# Reshaping a nanobody against a Fur family regulator

The starting design is a nanobody modelled with all three CDR loops against a Fur family transcriptional regulator from Siphonobacter, possibly just one domain of that protein.

Target: MHSINHRIDAYCMERGIRKSIKRNQVATVLERIHESMDAEQVWLLLKKNHFQISIGAVYQALNWLVEHGFVEKQIQSDRKFIYQLSSSELNTSSVSGNEHSL

Starting nanobody: DVQLVESGGGLVQPGGSLRLSCAYSGSISRIYEIDWYRQAPGKERELVAGIVSLGIDFADSTNYADSVKGRFTISRDSAKNTVYLQMNSLKPEDTAVYYCNARTIRSGGNYDYWGQGTQVTVSS

Predicted starting complex, target first:
């Protein structure tokens, strides 16, 4: 099984798209949590793990991941968007299940 | 639901050591952070130490209040579903009830769970 980052990197290589560390970090948080999150939750988790990233950069990464089919976006009842790995990516990312808990 | 049980508190002389344990159970797969807080009588609850685990691609991230850096160490044993707080060089100002807190995410929501607390008393 391959991590989300390996799949994103392969996708970018195939299409001549420049890699992005920030994009990969956002995707890894979504893979770890295995739940829907808003952008502020992703941002706070990255900040708690000492990554230098702005909330704006988190939104840009999420929008790219949605556009390219890695992430699904849903509207919550208070007009807040939540994000999770797309269904196909969730099924592929089951390799790290035990490492989700402390 | 997540359940937390603290243990290891007690009475100790200044300069002594204690190890607190936070055993967690229930829906534990969604826990991404365990924190230790403390509350002395008449004071607000304050963060003491925290540990965040984001998975295999991330090292665990630890953080400490300035007042405990170099004296306290937070660690985890995932096989035992337990987070520890090793407290060395204890001072009277460390006297408090110590609580562990678990943070989870579900469907875009944040959820906190608290233990009952364990008393630490540092006195001559």
């Amino acid at each position: 099984m391959h991590s989300i980052n390996h799949r994103i990197d392969a996708y970018c290589m195939e299409r001549g798209i420049r890699k992005s560390i920030k994009r990969n970090q956002v995707a890894t948080v979504l893979e770890r949590i295995h739940e829907s999150m808003d952008a502020e939750q992703v941002w706070l988790l990255l900040k708690k793990n000492h990554f230098q990233i702005s909330i704006g950069a988190v939104y840009q990464a999420l929008n790219w991941l949605v556009e390219h089919g890695f992430v699904e976006k849903q509207i919550q009842s208070d007009r807040k968007f939540i994000y999770q790995l797309s269904s196909s990516e969730l099924n592929t990312s089951s390799v790290s299940g035990n490492e989700h808990s402390l | 639901d997540v359940q937390l049980v603290e243990s290891g508190g007690g009475l100790v002389q200044p300069g002594g050591s204690l190890r607190l344990s936070c055993a967690y159970s229930g829906s534990i797969s969604r826990i991404y952070e365990i924190d230790w807080y403390r509350q002395a009588p008449g004071k607000e609850r304050e963060l003491v130490a925290g540990i965040v685990s984001l998975g295999i691609d991330f090292a665990d991230s630890t953080n400490y209040a300035d007042s405990v850096k170099g004296r306290f160490t937070i660690s985890r044993d995932s096989a035992k579903n337990t987070v520890y707080l090793q407290m060395n060089s204890l001072k009277p100002e460390d006297t408090a009830v110590y609580y562990c807190n678990a943070r989870t995410i579900r469907s875009g929501g944040n959820y906190d769970y608290w233990g009952q607390g364990t008393q630490v008393t540092v006195s001559s």

Numbering is sequential along each chain, not an antibody scheme. The binder's CDR1 lies over the target's Ile33, Glu35 and Leu45, CDR2 spans the target's helical Thr28 and Asn49, and CDR3 meets its Ser36, Met37 and Gln41. The framework touches the target's C-terminal tail.

Every structure and outcome here comes from computation, with nothing measured in the lab. Replacements are always in the binder, and each variant is compared with the baseline, the best design so far.

## CDR1 and CDR2 beside the target's helices

Q: Gain, loss or no change in predicted binding from Tyr32→Asp and Glu33→Met?

A: A large loss. In CDR1, Tyr32 rests on the target's Ile33 and Leu45, while Glu33 forms a salt bridge with its Lys48. The variant has no reliable pose, plausibly because it puts charge on a greasy patch while removing a complementary charge next door.

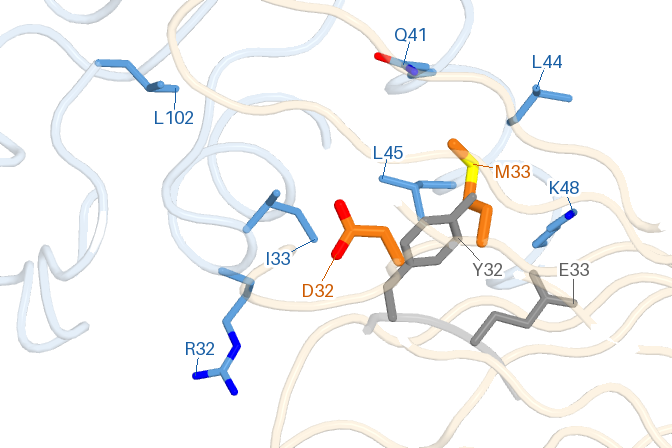
Tyr32→Asp and Glu33→Met near the target's Ile33, Leu45 and Lys48, with old side chains gray, new ones orange and target residues blue. Throughout, dashed lines are the polar contacts of just the one model drawn; the discussion ignores those that don't recur across predictions.

Q: Is this binder improved by Arg30→Lys and Ile56→Gly?

A: It appears so in the model, and this becomes the baseline. Lysine keeps CDR1's salt bridge to the target's Glu35. Glycine gives up packing on the target's Glu99, but nearby Phe58 gains contact with the target's Val29. A more flexible CDR2 may settle better, though either replacement could be responsible.

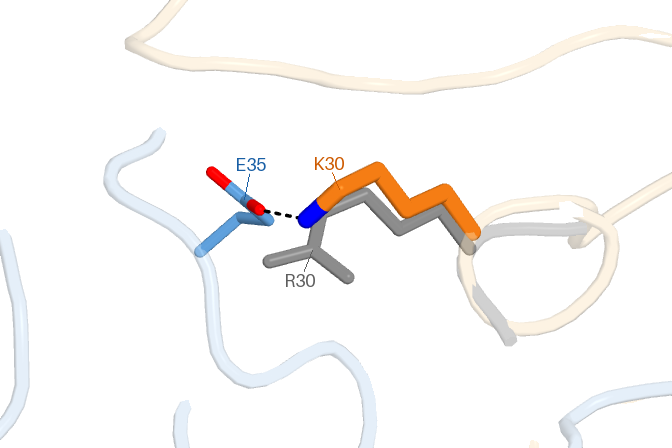
Arg30→Lys beside the target's Glu35.

## CDR3 around Gln41, and the neighbouring loops

Q: Would Gly55→Asp, Gly108→Tyr and Asn110→Ala be considered affinity-maturing?

A: No, predicted affinity erodes sharply, and the pose becomes uncertain. Gly55 in CDR2 only grazes the target. In CDR3, Gly108's backbone hydrogen-bonds to the target's Ser36 and Gln41, and Asn110 also bonds to that glutamine. Tyrosine may crowd this close approach, and alanine cannot supply the side-chain bond.

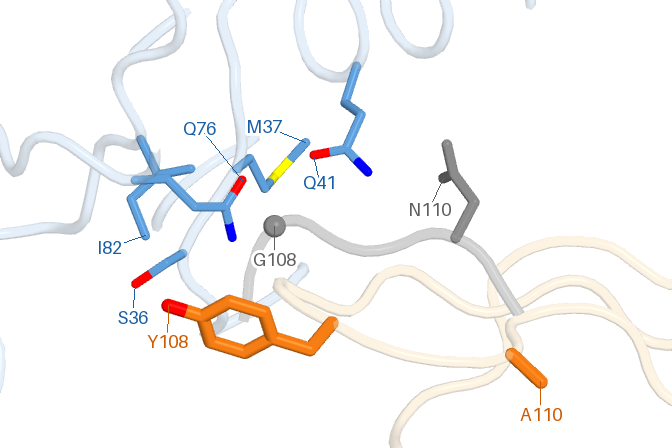
Gly108→Tyr and Asn110→Ala, laid onto the baseline's pose near the target's Ser36, Met37 and Gln41.

Q: Any binding penalty from Ile28→Leu, Gly56→Ile and Ile105→Arg?

A: Yes, a heavy predicted penalty, with no dependable pose. Binder positions 28 and 56 make little contact, but Ile105 in CDR3 sits on the target's Ile33, Met37 and Gln41. A long, charged arginine seems ill suited to that largely nonpolar spot.

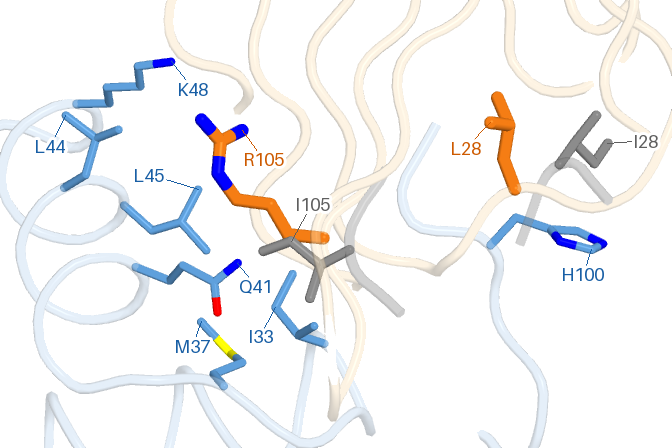
Ile105→Arg and Ile28→Leu, laid onto the baseline's pose with the target's Ile33, Met37, Gln41 and His100.

Q: Gain, loss or no change from Ile28→Thr, Ile31→Trp and Ser107→Arg?

A: A predicted gain, and all three carry forward. Trp31 in CDR1 packs on the target's His100 and makes backbone hydrogen bonds along the tail, while the binder's Tyr24 and Ile34 let go of the target's Leu102. Arg107 keeps serine's backbone bonds to the target's Glu35 and Gln76, and the binder's Thr28 has no steady contact. The new hold on the tail may account for the gain.

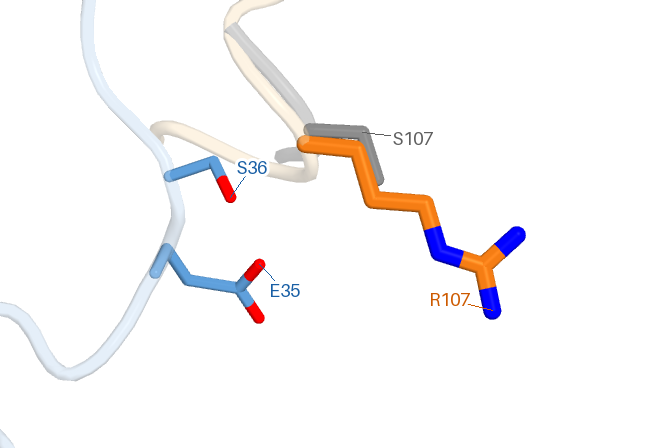
Ser107→Arg beside the target's Glu35 and Ser36.

Q: Is this binder improved by Ile105→Thr and Arg107→Tyr?

A: It appears not; predicted binding worsens greatly, and no convincing pose emerges. Threonine is branched like isoleucine but smaller and more polar, so it probably covers the target's Ile33 and Met37 poorly. Tyrosine might also disturb CDR3's backbone bonds.

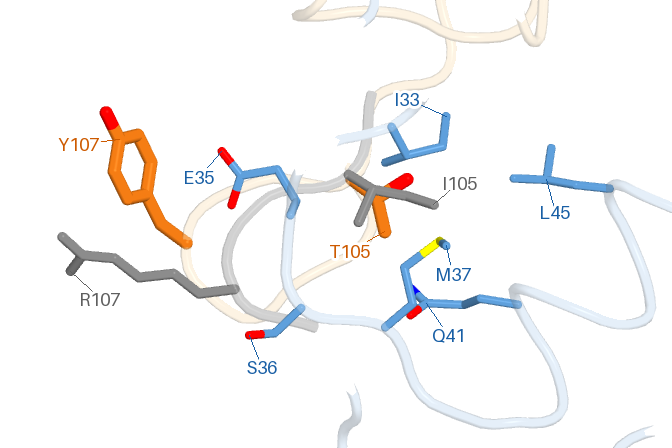
Ile105→Thr and Arg107→Tyr, laid onto the baseline's pose near the target's Ile33, Glu35 and Met37.

Q: Would Ser29→Thr, Ser53→Asn and Arg107→Phe mature affinity?

A: No, they erode it in the model. Binder positions 29 and 53 lose their backbone hydrogen bonds to the target's His100 and Asn98, respectively. Phe107 keeps the bond to the target's Gln76 but drops the one to Glu35. Any of these losses could contribute.

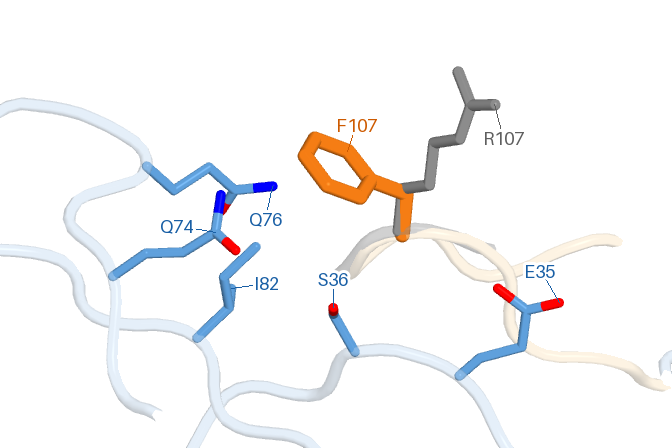
Arg107→Phe near the target's Glu35, Ser36 and Gln76.

Q: Any binding penalty from Ile105→Ser and Arg107→His?

A: Yes, a large one is predicted, and the pose is unresolved. Serine offers little of the nonpolar surface that Ile105 lays against the target's Ile33 and Met37. That is a likely cause, though histidine's share cannot be separated out.

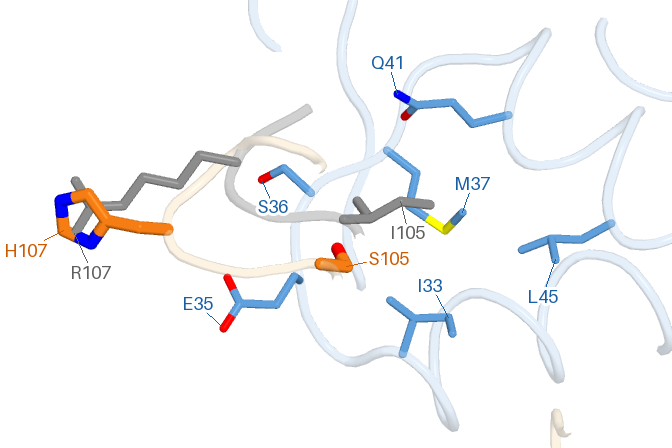
Ile105→Ser and Arg107→His near the target's Ile33, Glu35 and Met37.

## CDR2 and its surroundings near the target's Arg32

Q: Gain, loss or no change from Tyr32→Lys, Ser53→Thr and Gly55→Leu?

A: A large predicted loss, without a trustworthy pose. Lysine puts a charge where Tyr32 covers the target's Leu45. In CDR2, Ser53 makes a backbone bond to the target's Asn98 and Gly55 brushes its Arg32, so extra bulk may also distort that loop.

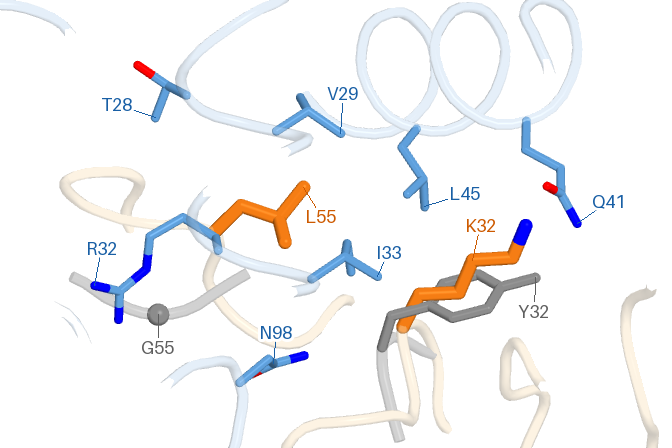
Gly55→Leu and Tyr32→Lys, laid onto the baseline's pose near the target's Arg32, Ile33 and Leu45.

Q: Is this binder improved by Asp57→Ile and Ala59→Pro?

A: By prediction it is, giving a new baseline. Asp57 has no steady partner, whereas Ile57 packs on the target's Thr28. Pro59, like alanine, only skims the target's Asn49, but may stiffen CDR2. The gain comes even though the binder's Lys30 loses its salt bridge to the target's Glu35.

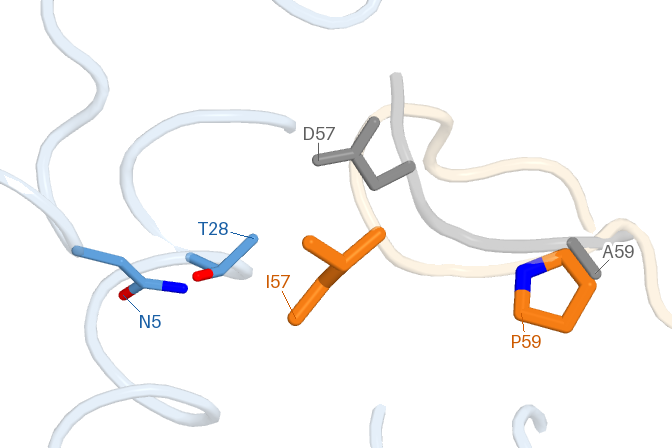
Asp57→Ile and Ala59→Pro with the target's Asn5 and Thr28.

Q: Would Gly56→Met, Ile57→Leu and Pro59→Ala count as affinity maturation?

A: No, modelled affinity falls steeply. Leu57 packs on the target's Asn5 and Thr28, and Ala59 gains a backbone bond to its Asn49. However, Met56 finds no lasting partner, and the binder's Leu54 loses its backbone bond to the target's Arg32. Loop shape may matter more than added contacts.

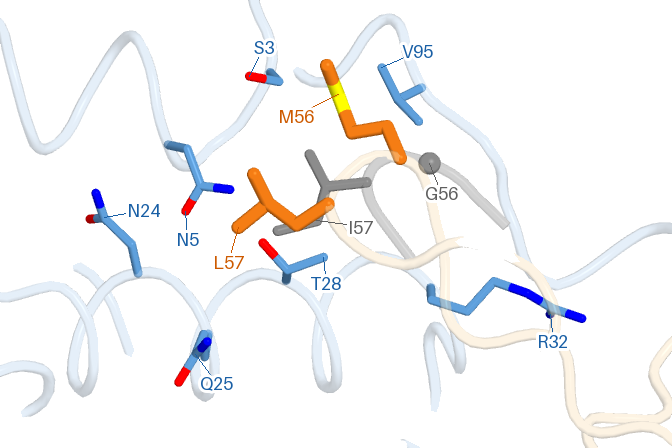
Ile57→Leu and Gly56→Met near the target's Asn5, Thr28 and Arg32.

Q: Any binding penalty from Gly56→Asn and Gly109→Thr?

A: Yes, a severe one in the model. Like the glycines, both new residues only graze the target, Asn56 near its Thr28 and Thr109 near its Gln41. The binder's Pro59 gains a backbone bond, but its Tyr24 and Ser29 lose the target's His100. Replacing glycines may strain the loops enough to shift distant contacts.

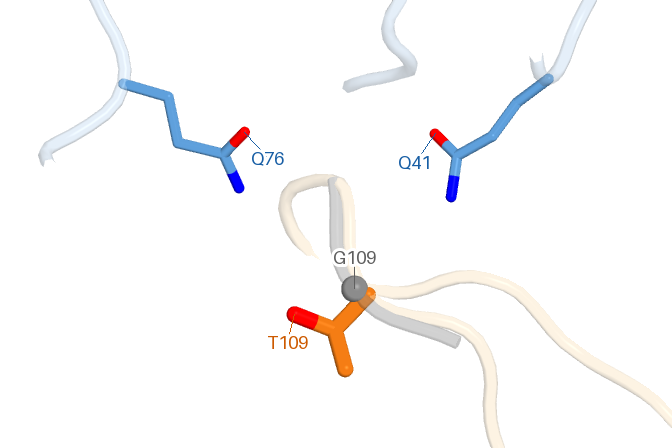
Gly109→Thr beside the target's Gln41 and Gln76.

## The target's tail and the helical face

Q: Gain, loss or no change from Ser29→Val and Trp31→Ile?

A: A predicted gain, so both join the baseline. These CDR1 positions give up hydrogen bonds to the target's Asn98, His100 and Ser101. Instead, the binder's Val29 packs on the target's Glu35 and the restored Ile31 on its Leu102. The framework's Tyr24 moves from the target's His100 to Ser101 and Leu102. Enclosing that leucine may outweigh the lost polar contacts.

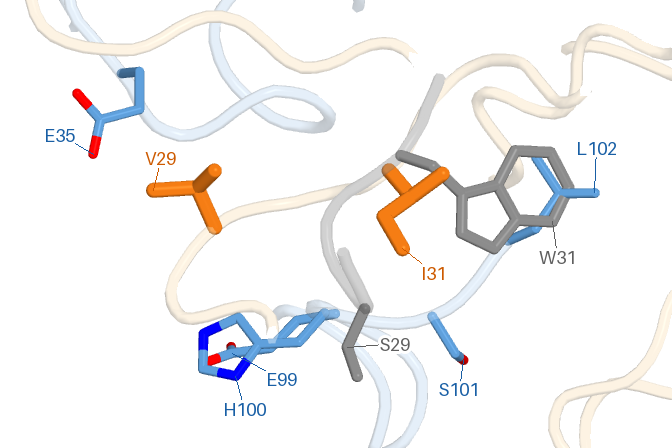
Trp31→Ile and Ser29→Val near the target's Glu35, His100 and Leu102.

Q: Is this binder improved by Val29→Glu, Ile57→His and Ile105→His?

A: It appears not; predicted binding is much worse, with no settled pose. All three trade nonpolar packing groups for polar ones. Glu29 could repel the target's Glu35, while the histidines may fit poorly against its Thr28 and its Ile33 and Met37 patch.

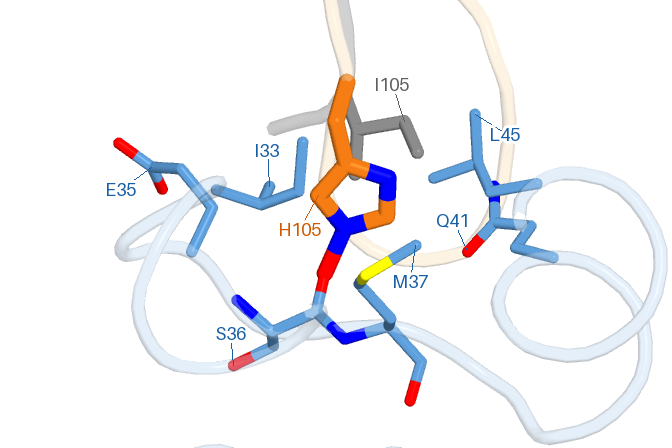
Ile105→His near the target's Ile33, Met37 and Gln41.

Q: Would Tyr32→Lys and Pro59→Val be considered affinity-maturing?

A: No, expected affinity drops sharply, and the model cannot place the binder reliably. Pro59 hardly contacts the target, so losing Tyr32's ring from the target's Ile33 and Leu45 is the likelier cause, although valine could also alter CDR2's shape.

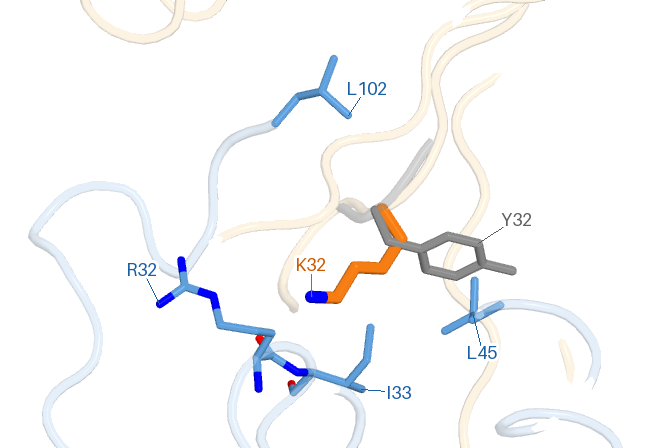
Tyr32→Lys, laid onto the baseline's pose near the target's Ile33 and Leu45.

Q: Any binding penalty from Ile57→Tyr and Phe58→His?

A: Yes, a large predicted penalty. Phe58 nestles among the target's Gln25, Thr28, Val29, Leu46 and Asn49, whereas the more polar His58 makes only glancing contact. Tyr57 also loses isoleucine's packing on the target's Thr28. New contacts elsewhere, including a salt bridge from Lys30 to the target's Glu99, apparently cannot compensate.

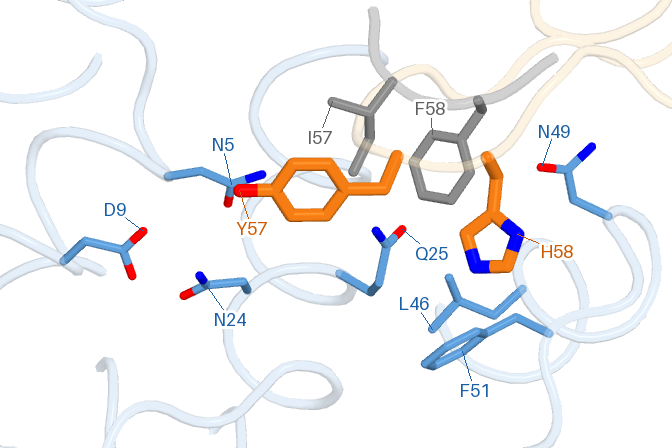
Phe58→His and Ile57→Tyr near the target's Asn5, Gln25, Leu46 and Asn49.

Q: Gain, loss or no change from Ile31→Arg and Arg107→Asn?

A: A predicted loss. Arg31 still packs on the target's Leu102, and Asn107 keeps the backbone bonds to its Glu35 and Gln76, so the direct contacts explain little. The binder's Gly108 gains a bond, but its Tyr24 and Thr28 lose hydrogen bonds to the tail, suggesting a looser hold there.

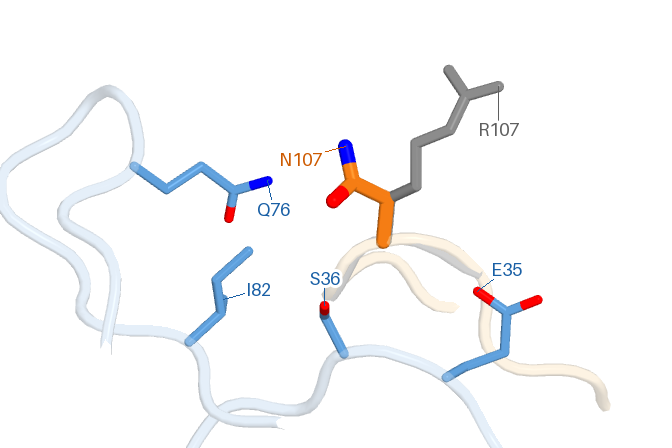
Arg107→Asn near the target's Glu35, Ser36 and Gln76.

## What this target wants

The best design carries Ile28→Thr, Ser29→Val, Arg30→Lys, Ile56→Gly, Asp57→Ile, Ala59→Pro and Ser107→Arg. It has a confidently modelled interface and is predicted to bind far better than the start.

Final nanobody: DVQLVESGGGLVQPGGSLRLSCAYSGSTVKIYEIDWYRQAPGKERELVAGIVSLGGIFPDSTNYADSVKGRFTISRDSAKNTVYLQMNSLKPEDTAVYYCNARTIRRGGNYDYWGQGTQVTVSS

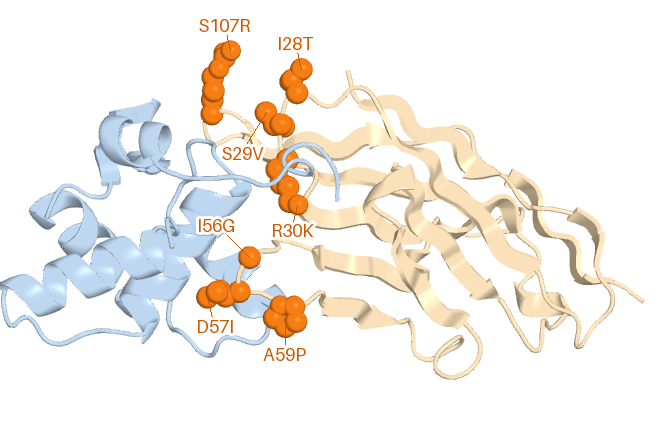
The final complex, with the target pale blue, the binder pale orange and side chains that differ from the start as orange spheres.

Since replacements always come in groups, each position's role is an inference. The predictions favor a nonpolar core: the binder's Tyr32 and Ile105 over the target's Ile33, Leu45 and Met37, and its Ile57 and Phe58 against the helix bearing the target's Thr28. They also favor nonpolar side chains at binder positions 29 and 31, with Ile31 and Tyr24 holding the target's Leu102.

Around that core, they favor keeping the binder's acidic Glu33 opposite the target's Lys48, and Arg107, Gly108 and Asn110 hydrogen-bonding to the target's Glu35, Ser36, Gln41 and Gln76. Glycine at binder positions 55, 56 and 109 and proline at 59 may preserve useful loop shapes. The predictions argue against charged or more polar replacements at binder positions 32, 58 and 105, and against adding side chains to the loop glycines.